User: The target is the polymer-forming cytoskeletal protein from Halalkalibaculum roseum: MKTVKNSESYTYLDKDTNFRGTIKTSKLVLEGSMQGDVHASDAIHLKKGSVLRGDIKAKNISFDEGSVYNGKLLVGPSRNGS

The starting nanobody, numbered sequentially along its chain: QVQLQESGGGLVQAGGSLRLSCAASGRTSSIDAMGWFRKAPGKEREFVAAISLSSGAEYYADSVKGRFAFSRDNAKNTVYLQMNSLKPEDTAVYYCVAARRFSGGVDNSGKYDYWGQGTQVTVSS

In silico complex, binder last:
């Protein structure tokens, strides 16, 4: 195929990212650093070398080797009926 | 190439609400993100909030967490910032911003290619 479909709706924060604040997204892939809260309606993926300090809410969370996470973690499906 | 027009600023009592609007015109298909910075007297410009137009991701500074919220009207190329529970510390000129490329550095003013003229928000105690 010559055309790559951008069918995934996700936020990618590269290794140069250093963000402090709150993110609301469907999917997050973090390679950089972040301090604050992440509200993901689907998934969060912390890549090797990433650092996240703060509270996370998502349906699925994965941590690659070498990622650092500190904070409260709430994992599970969205509220039923919401 | 892109013009940003803010509106909705004004004077409000502490605890009150305002809704800022920013309408984009011109080559709006080239914009990947829109957002807001603010400038208070004697302070540097401060990131407030941003939204990725492609992913729908919303970003908020700690100082406005839980009080400010985005919405948008894609048919009008307009983003809105609902500002609730306003405090005197929110007093500033609010600038709408837009970026052609939205990657890393969402709170870095240098990443935004287009700036509005600003709208004054004054919150009295």
């Amino acid at each position: 195929m010559k055309t790559v479909k951008n069918s995934e709706s996700y936020t990618y924060l590269d290794k140069d990212t250093n963000f402090r604040g709150t993110i609301k997204t469907s999917k997050l892939v973090l390679e950089g650093s972040m301090q604050g809260d992440v509200h993901a309606s689907d998934a969060i993926h912390l890549k090797k070398g990433s650092v996240l300090r703060g509270d996370i809410k998502a349906k699925n969370i994965s941590f690659d080797e070498g990622s650092v996470y500190n904070g409260k973690l709430l994992v599970g499906p969205s509220r039923n009926g919401s | 190439q892109v013009q940003l027009q803010e509106s909705g600023g004004g004077l409000v009592q502490a605890g009150g609400s305002l809704r800022l609007s920013c309408a984009a015109s011109g080559r709006t298909s080239s914009i990947d993100a829109m957002g807001w910075f603010r400038k208070a007297p004697g302070k540097e410009r401060e990131f407030v909030a941003a939204i990725s137009l492609s992913s729908g991701a919303e970003y908020y500074a700690d100082s406005v967490k839980g009080r400010f919220a985005f919405s948008r009207d894609n048919a009008k190329n307009t983003v809105y910032l609902q500002m609730n529970s306003l405090k005197p510390e929110d007093t500033a000129v609010y600038y709408c911003v837009a970026a052609r490329r939205f990657s890393g550095g969402v709170d870095n003013s240098g990443k935004y290619d287009y700036w509005g003229q600003g709208t004054q928000v004054t919150v009295s105690s």

All structures and changes in binding here are predictions, not measurements.

Is the nanobody substitution D107I predicted to sacrifice binding strength?

Model: Yes, predicted strength is sacrificed, so the starting design remains the parent. In CDR3, aspartate and isoleucine both rest against the target's F19. A hydrophobic side chain might seem the better partner for that ring, but it gains no new contact, and the contacts leave the decline unexplained.

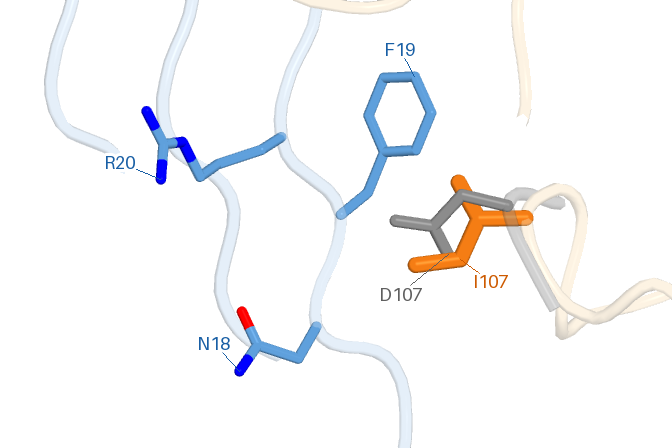
D107I beside target N18, F19 and R20, with the old side chain gray, the new one orange and target residues blue. Dashes in these pictures mark polar contacts in a single prediction; a bond that most other predictions lack is treated as absent in the text.

User: Briefly: Y59R+G104T and predicted binding?

Model: It impairs it greatly, and the mutant cannot be placed reliably on the target. In the parent, Y59 in CDR2 lies against target F19 and I23, while G104 in CDR3 only grazes target T17. Putting a charge into that hydrophobic contact is a plausible cause, though the threonine could contribute.

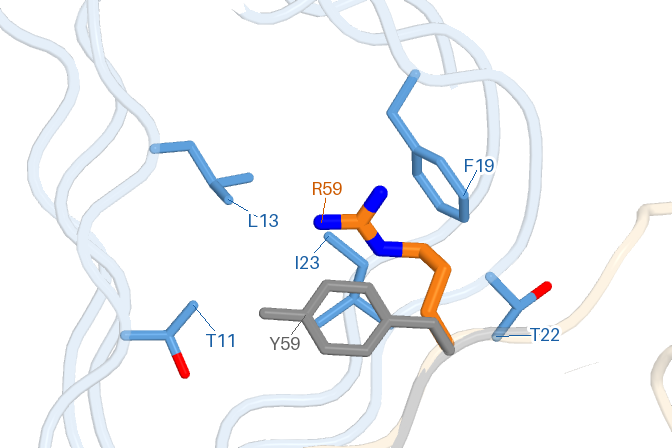
Y59R laid onto the parent's pose, near target T11, L13, F19 and I23.

User: State whether Y59W+G104D is predicted to be favourable or unfavourable for binding.

Model: Favourable, and this mutant becomes the parent. The larger W59 ring keeps target F19 and I23 and also reaches T11 and L13. D104 touches target L13 and hydrogen-bonds to T17 and the backbone of D14, although it sits near D14's like charge. Either substitution could supply the gain.

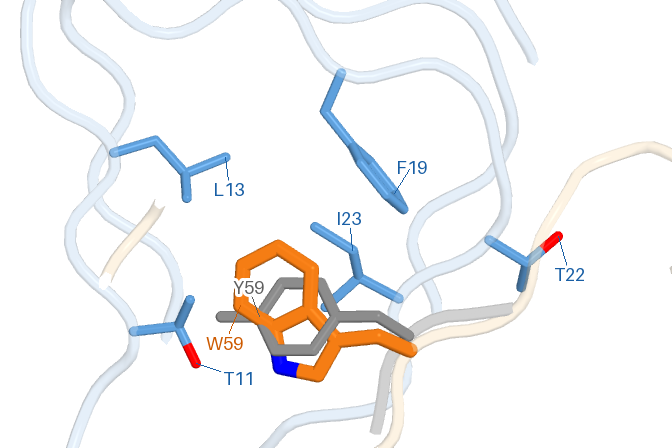
Y59W with target T11, L13, F19, T22 and I23.

User: Tighter or looser predicted binding after A57G+W59Q+D104E?

Model: Much looser, with no dependable binding arrangement. Glycine removes the methyl group that meets target T25, glutamine replaces the ring covering the hydrophobic patch, and glutamate lengthens a side chain that was hydrogen-bonded to the target. Each could hurt, and their effects cannot be separated.

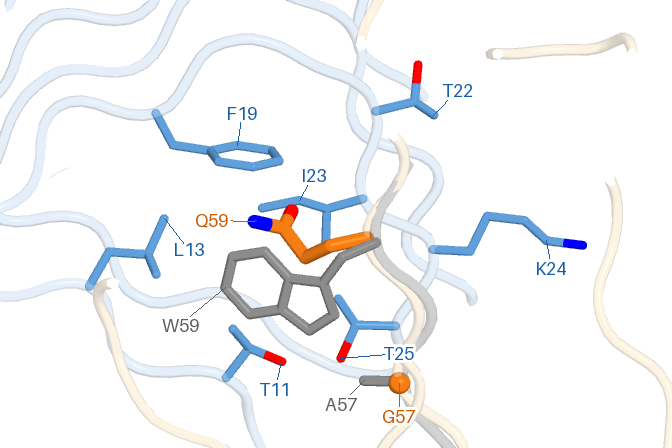
W59Q and A57G laid onto the parent's pose, near target L13, F19, I23 and T25.

User: Is the D107H mutant expected to retain less affinity than the parent?

Model: Yes, far less in the prediction, and its position on the target becomes uncertain. The parent's D107 touches target F19. Histidine could in principle stack on that ring, but evidently does not substitute well here; there are no reliable new contacts to show why.

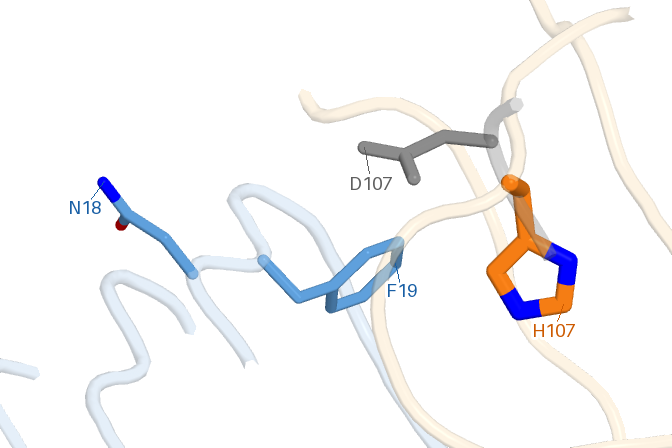
D107H laid onto the parent's pose, beside target N18 and F19.

User: Is predicted binding better after W59F, or not?

Model: Better, yes, and F59 is carried forward. Phenylalanine keeps target T11, F19 and I23 but gives up L13, and the salt bridge from nanobody E58 to target K24 also goes. The contacts alone do not explain the gain. Perhaps a compact, wholly nonpolar ring fits this patch more comfortably.

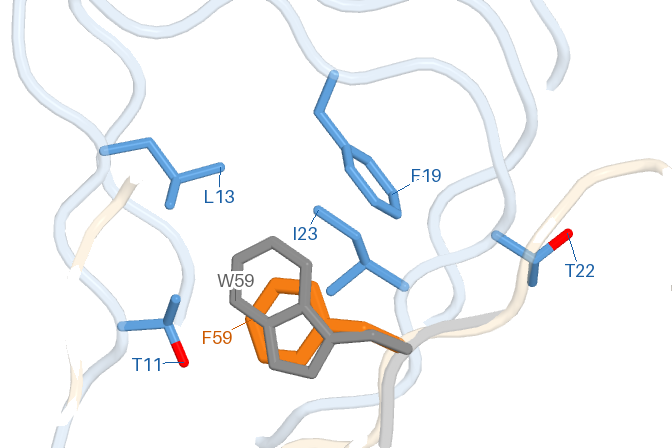
W59F with target T11, L13, F19, T22 and I23.

User: Does A57S+F59Y sacrifice predicted binding strength?

Model: Yes, a great deal of predicted strength is lost, along with any well-defined pose. Each substitution adds a hydroxyl, one where A57 meets target T25, the other where F59 meets T11, F19 and I23. Burying hydroxyls without partners can be costly. The starting design does dock with Y59, so serine or the combination may be responsible.

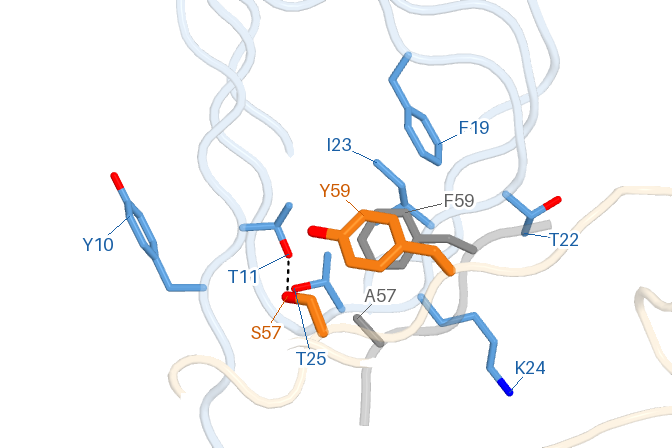
F59Y and A57S near target T11, F19, I23 and T25.

User: Briefly: F102T+V106L and predicted binding?

Model: It impairs it severely, leaving no trustworthy placement. In the parent's CDR3, V106 sits against target F19, while F102 has no consistent target contact. Leucine might fit poorly, or losing the F102 ring might reshape the loop.

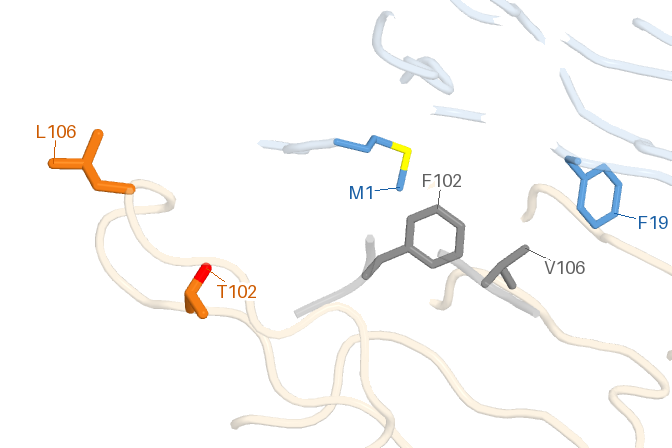
V106L and F102T laid onto the parent's pose, with target M1 and F19.

User: State whether S54Q+F59S looks favourable or unfavourable in the prediction.

Model: Strongly unfavourable, with the docking again unresolved. The parent's S54 makes no lasting target contact, whereas F59 covers target T11, F19 and I23. Shrinking that ring to a small polar serine is the likelier cause, though it is not tested alone.

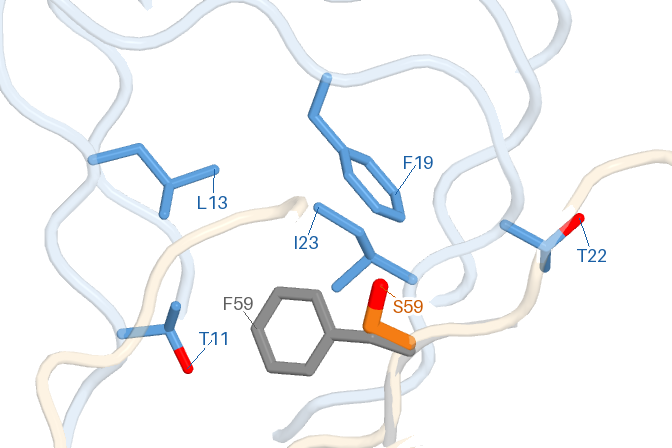
F59S laid onto the parent's pose, near target T11, L13, F19 and I23.

User: Tighter or looser predicted binding after S55T+G56T+D104G?

Model: Much tighter, making this the new parent. In CDR2, S55 touched target S9; T55 instead lies against Y10 and hydrogen-bonds to T11. T56 only brushes target V4 and K24, much as glycine brushed K24. Restoring G104 gives up the hydrogen bond to target D14's backbone but removes the neighbouring like charge.

The pose also shifts. Nanobody T28 forms a backbone hydrogen bond with target M1, L53 meets M1 and D32 meets K2, while F59 leaves T11. Better CDR2 contacts and relief of repulsion may both help, but no single substitution can take the credit.

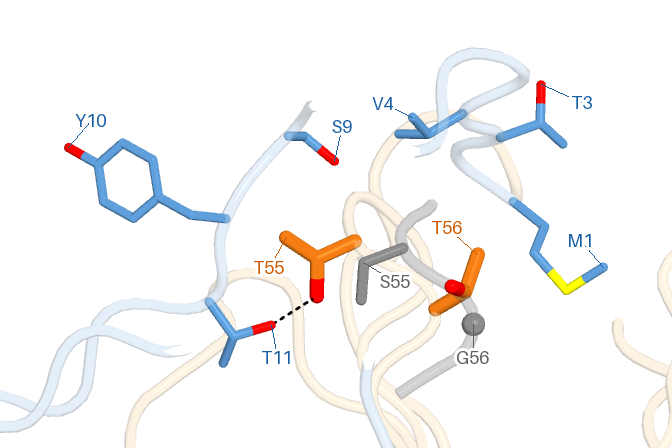
S55T and G56T near target V4, S9, Y10 and T11.

User: Is the L53K+F102W mutant expected to retain less affinity than the parent?

Model: Yes, it is predicted to retain less. In the parent, L53 touches target M1, and F102 now rests on T11 and L13. Neither replacement keeps a stable contact. The pose moves and further contacts with target M1, K2 and T3 go, which new ones at S9 and T11 apparently do not offset.

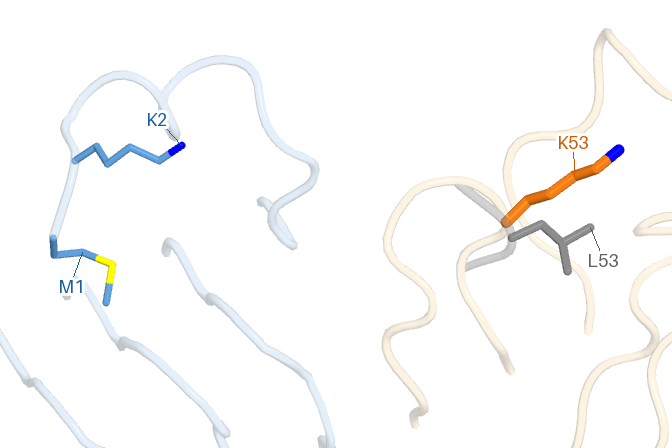
L53K beside target M1 and K2.

User: Is predicted binding better after I31T, or not?

Model: Not better; essentially unchanged, so the parent stays. I31 in CDR1 only skims target M1 and K2, and threonine has no persistent contact. Nanobody T28, D32 and L53 also lose their hold on those residues, suggesting that contacts with the target's N-terminal tip contribute little.

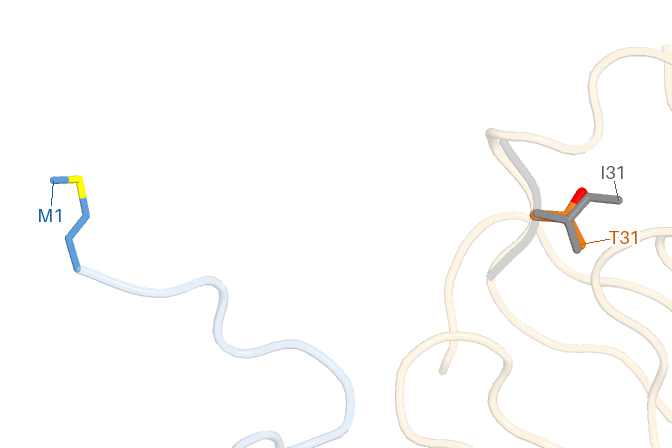
I31T beside target M1.

User: Is D32S+F59W predicted to sacrifice binding strength?

Model: Yes, predicted strength falls sharply. S32 loses aspartate's contact with target K2. W59 keeps target L13, F19 and I23 and adds T11, but the pose shifts, and both the M1 contacts and the hydrogen bond from nanobody T55 to target T11 disappear. The bigger ring may disturb CDR2's fit, although D32S could share the blame.

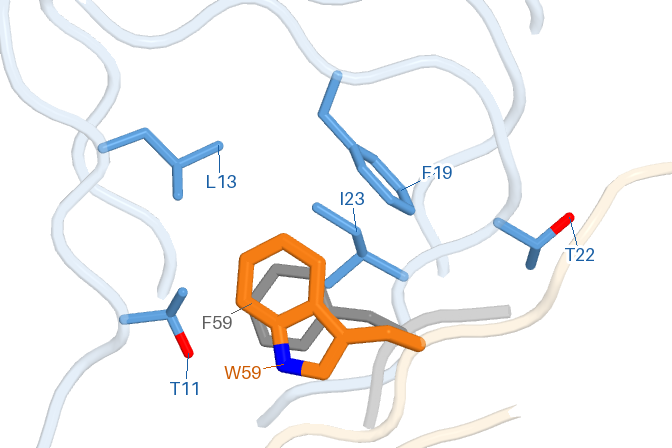
F59W with target T11, L13, F19, T22 and I23.

User: Briefly: D32N+T55D+F59A and predicted binding?

Model: It impairs it greatly. N32 lets go of target K2, D55 trades Y10 and T11 for a hydrogen bond to S9, and A59 hardly reaches F19 and I23. In the shifted pose, nanobody G104 gains a backbone hydrogen bond to target Y12, but the new polar links seem a poor exchange for the lost packing.

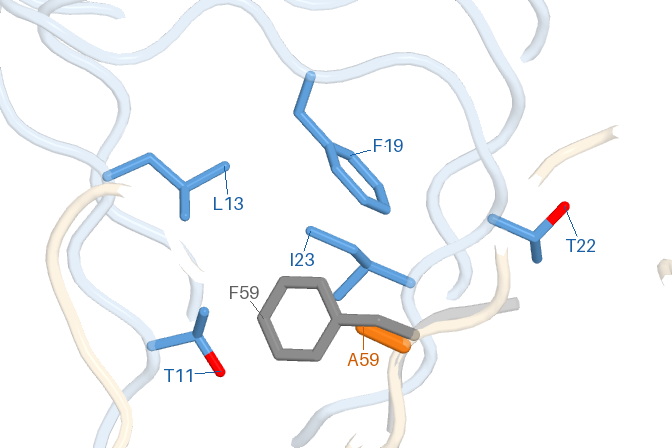
F59A with target T11, L13, F19, T22 and I23.

User: State whether V106F+D107K is predicted to be favourable or unfavourable.

Model: Neither; it looks neutral, and the parent is kept. F106 lies against target F19 as valine does. Where D107 only grazes the target, K107 touches F19 and hydrogen-bonds to the backbone of N18. Nanobody V79 also meets target M1. These additions bring no net gain, though opposing effects could be cancelling.

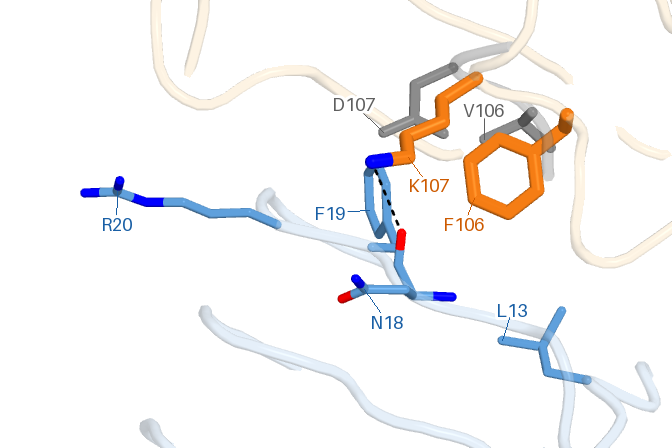
D107K and V106F near target L13, N18, F19 and R20.

User: Tighter or looser predicted binding after A57I?

Model: Far looser, and no convincing pose emerges. The parent's A57 nestles against target T11 and T25, and a bulky, branched isoleucine probably cannot fit there. The earlier glycine and serine mutants also fare badly, but they carry other substitutions.

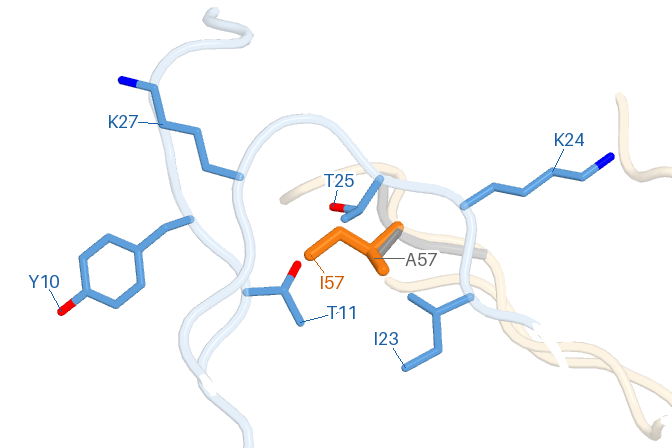
A57I laid onto the parent's pose, near target Y10, T11, K24 and T25.

User: Is the L53M+F59W+V106N mutant expected to retain less affinity than the parent?

Model: Yes, much less is predicted. M53 keeps target M1 and adds K2, and W59 adds T11, but polar N106 largely loses valine's contact with F19. Nanobody T55 and A57 both lose target T11. Tryptophan again accompanies the loss of the T55 hydrogen bond, though the weaker cover on F19 may matter too.

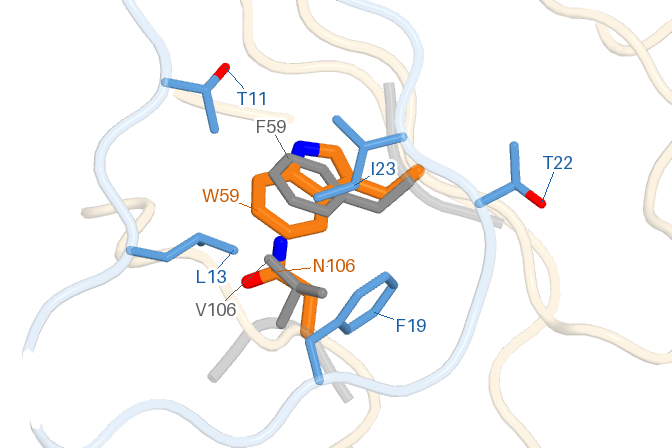
F59W and V106N, shown with target T11, L13, F19 and I23.

User: Is predicted binding better after T56G+F59Y, or not?

Model: No, it is predicted to be much worse. G56 skims target V4 and K24 just as threonine does, while Y59 keeps F19 and I23 but loses L13. The T55 hydrogen bond to target T11 goes, as do contacts with M1 and K2. Glycine may loosen CDR2, or the added hydroxyl may unsettle the ring.

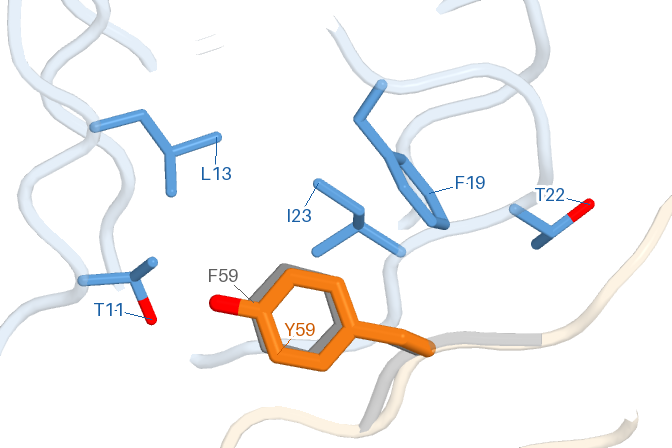
F59Y with target T11, L13, F19, T22 and I23.

User: Which design comes out best, and what does this target want from a binder?

Model: The best carries S55T+G56T+Y59F, with position 104 back at glycine, and is predicted to bind far better than the start: QVQLQESGGGLVQAGGSLRLSCAASGRTSSIDAMGWFRKAPGKEREFVAAISLSTTAEFYADSVKGRFAFSRDNAKNTVYLQMNSLKPEDTAVYYCVAARRFSGGVDNSGKYDYWGQGTQVTVSS

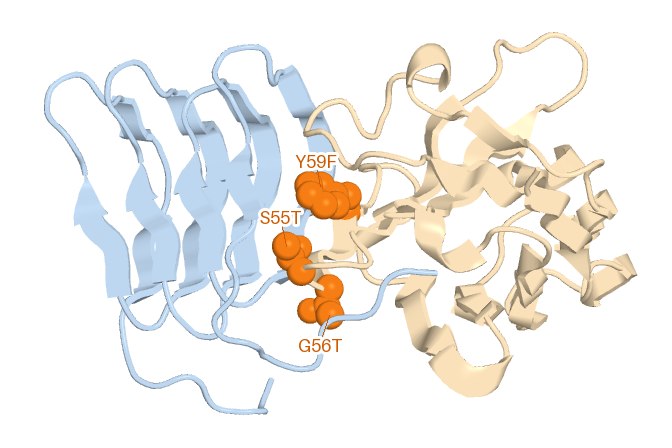
The whole final complex, with the target pale blue, the nanobody pale orange and side chains that differ from the start as orange spheres.

The predictions favor nonpolar cover for the target's L13, F19 and I23. Phenylalanine at nanobody position 59 does this best among the residues tried, with F47 and V106 also on target F19 and F102 on T11 and L13. Position 106 accepts phenylalanine, at least alongside K107.

They also favor a small alanine at 57, against target T11 and T25, and the combination of T55, T56 and G104, in which T55 hydrogen-bonds to target T11. Nanobody E58 and Y60 pair their backbones with target K24 and T22, while framework D62 and K65 form salt bridges with target R20 and D37. These four positions are never varied, so their importance is inferred from the structure.

The predictions argue against bulk at 57, isoleucine or histidine at 107, and, from combined substitutions, small, polar or charged residues at 59. Extra contacts alone are no guide: tryptophan at 59 touches more of the target than phenylalanine, yet is predicted to bind less well.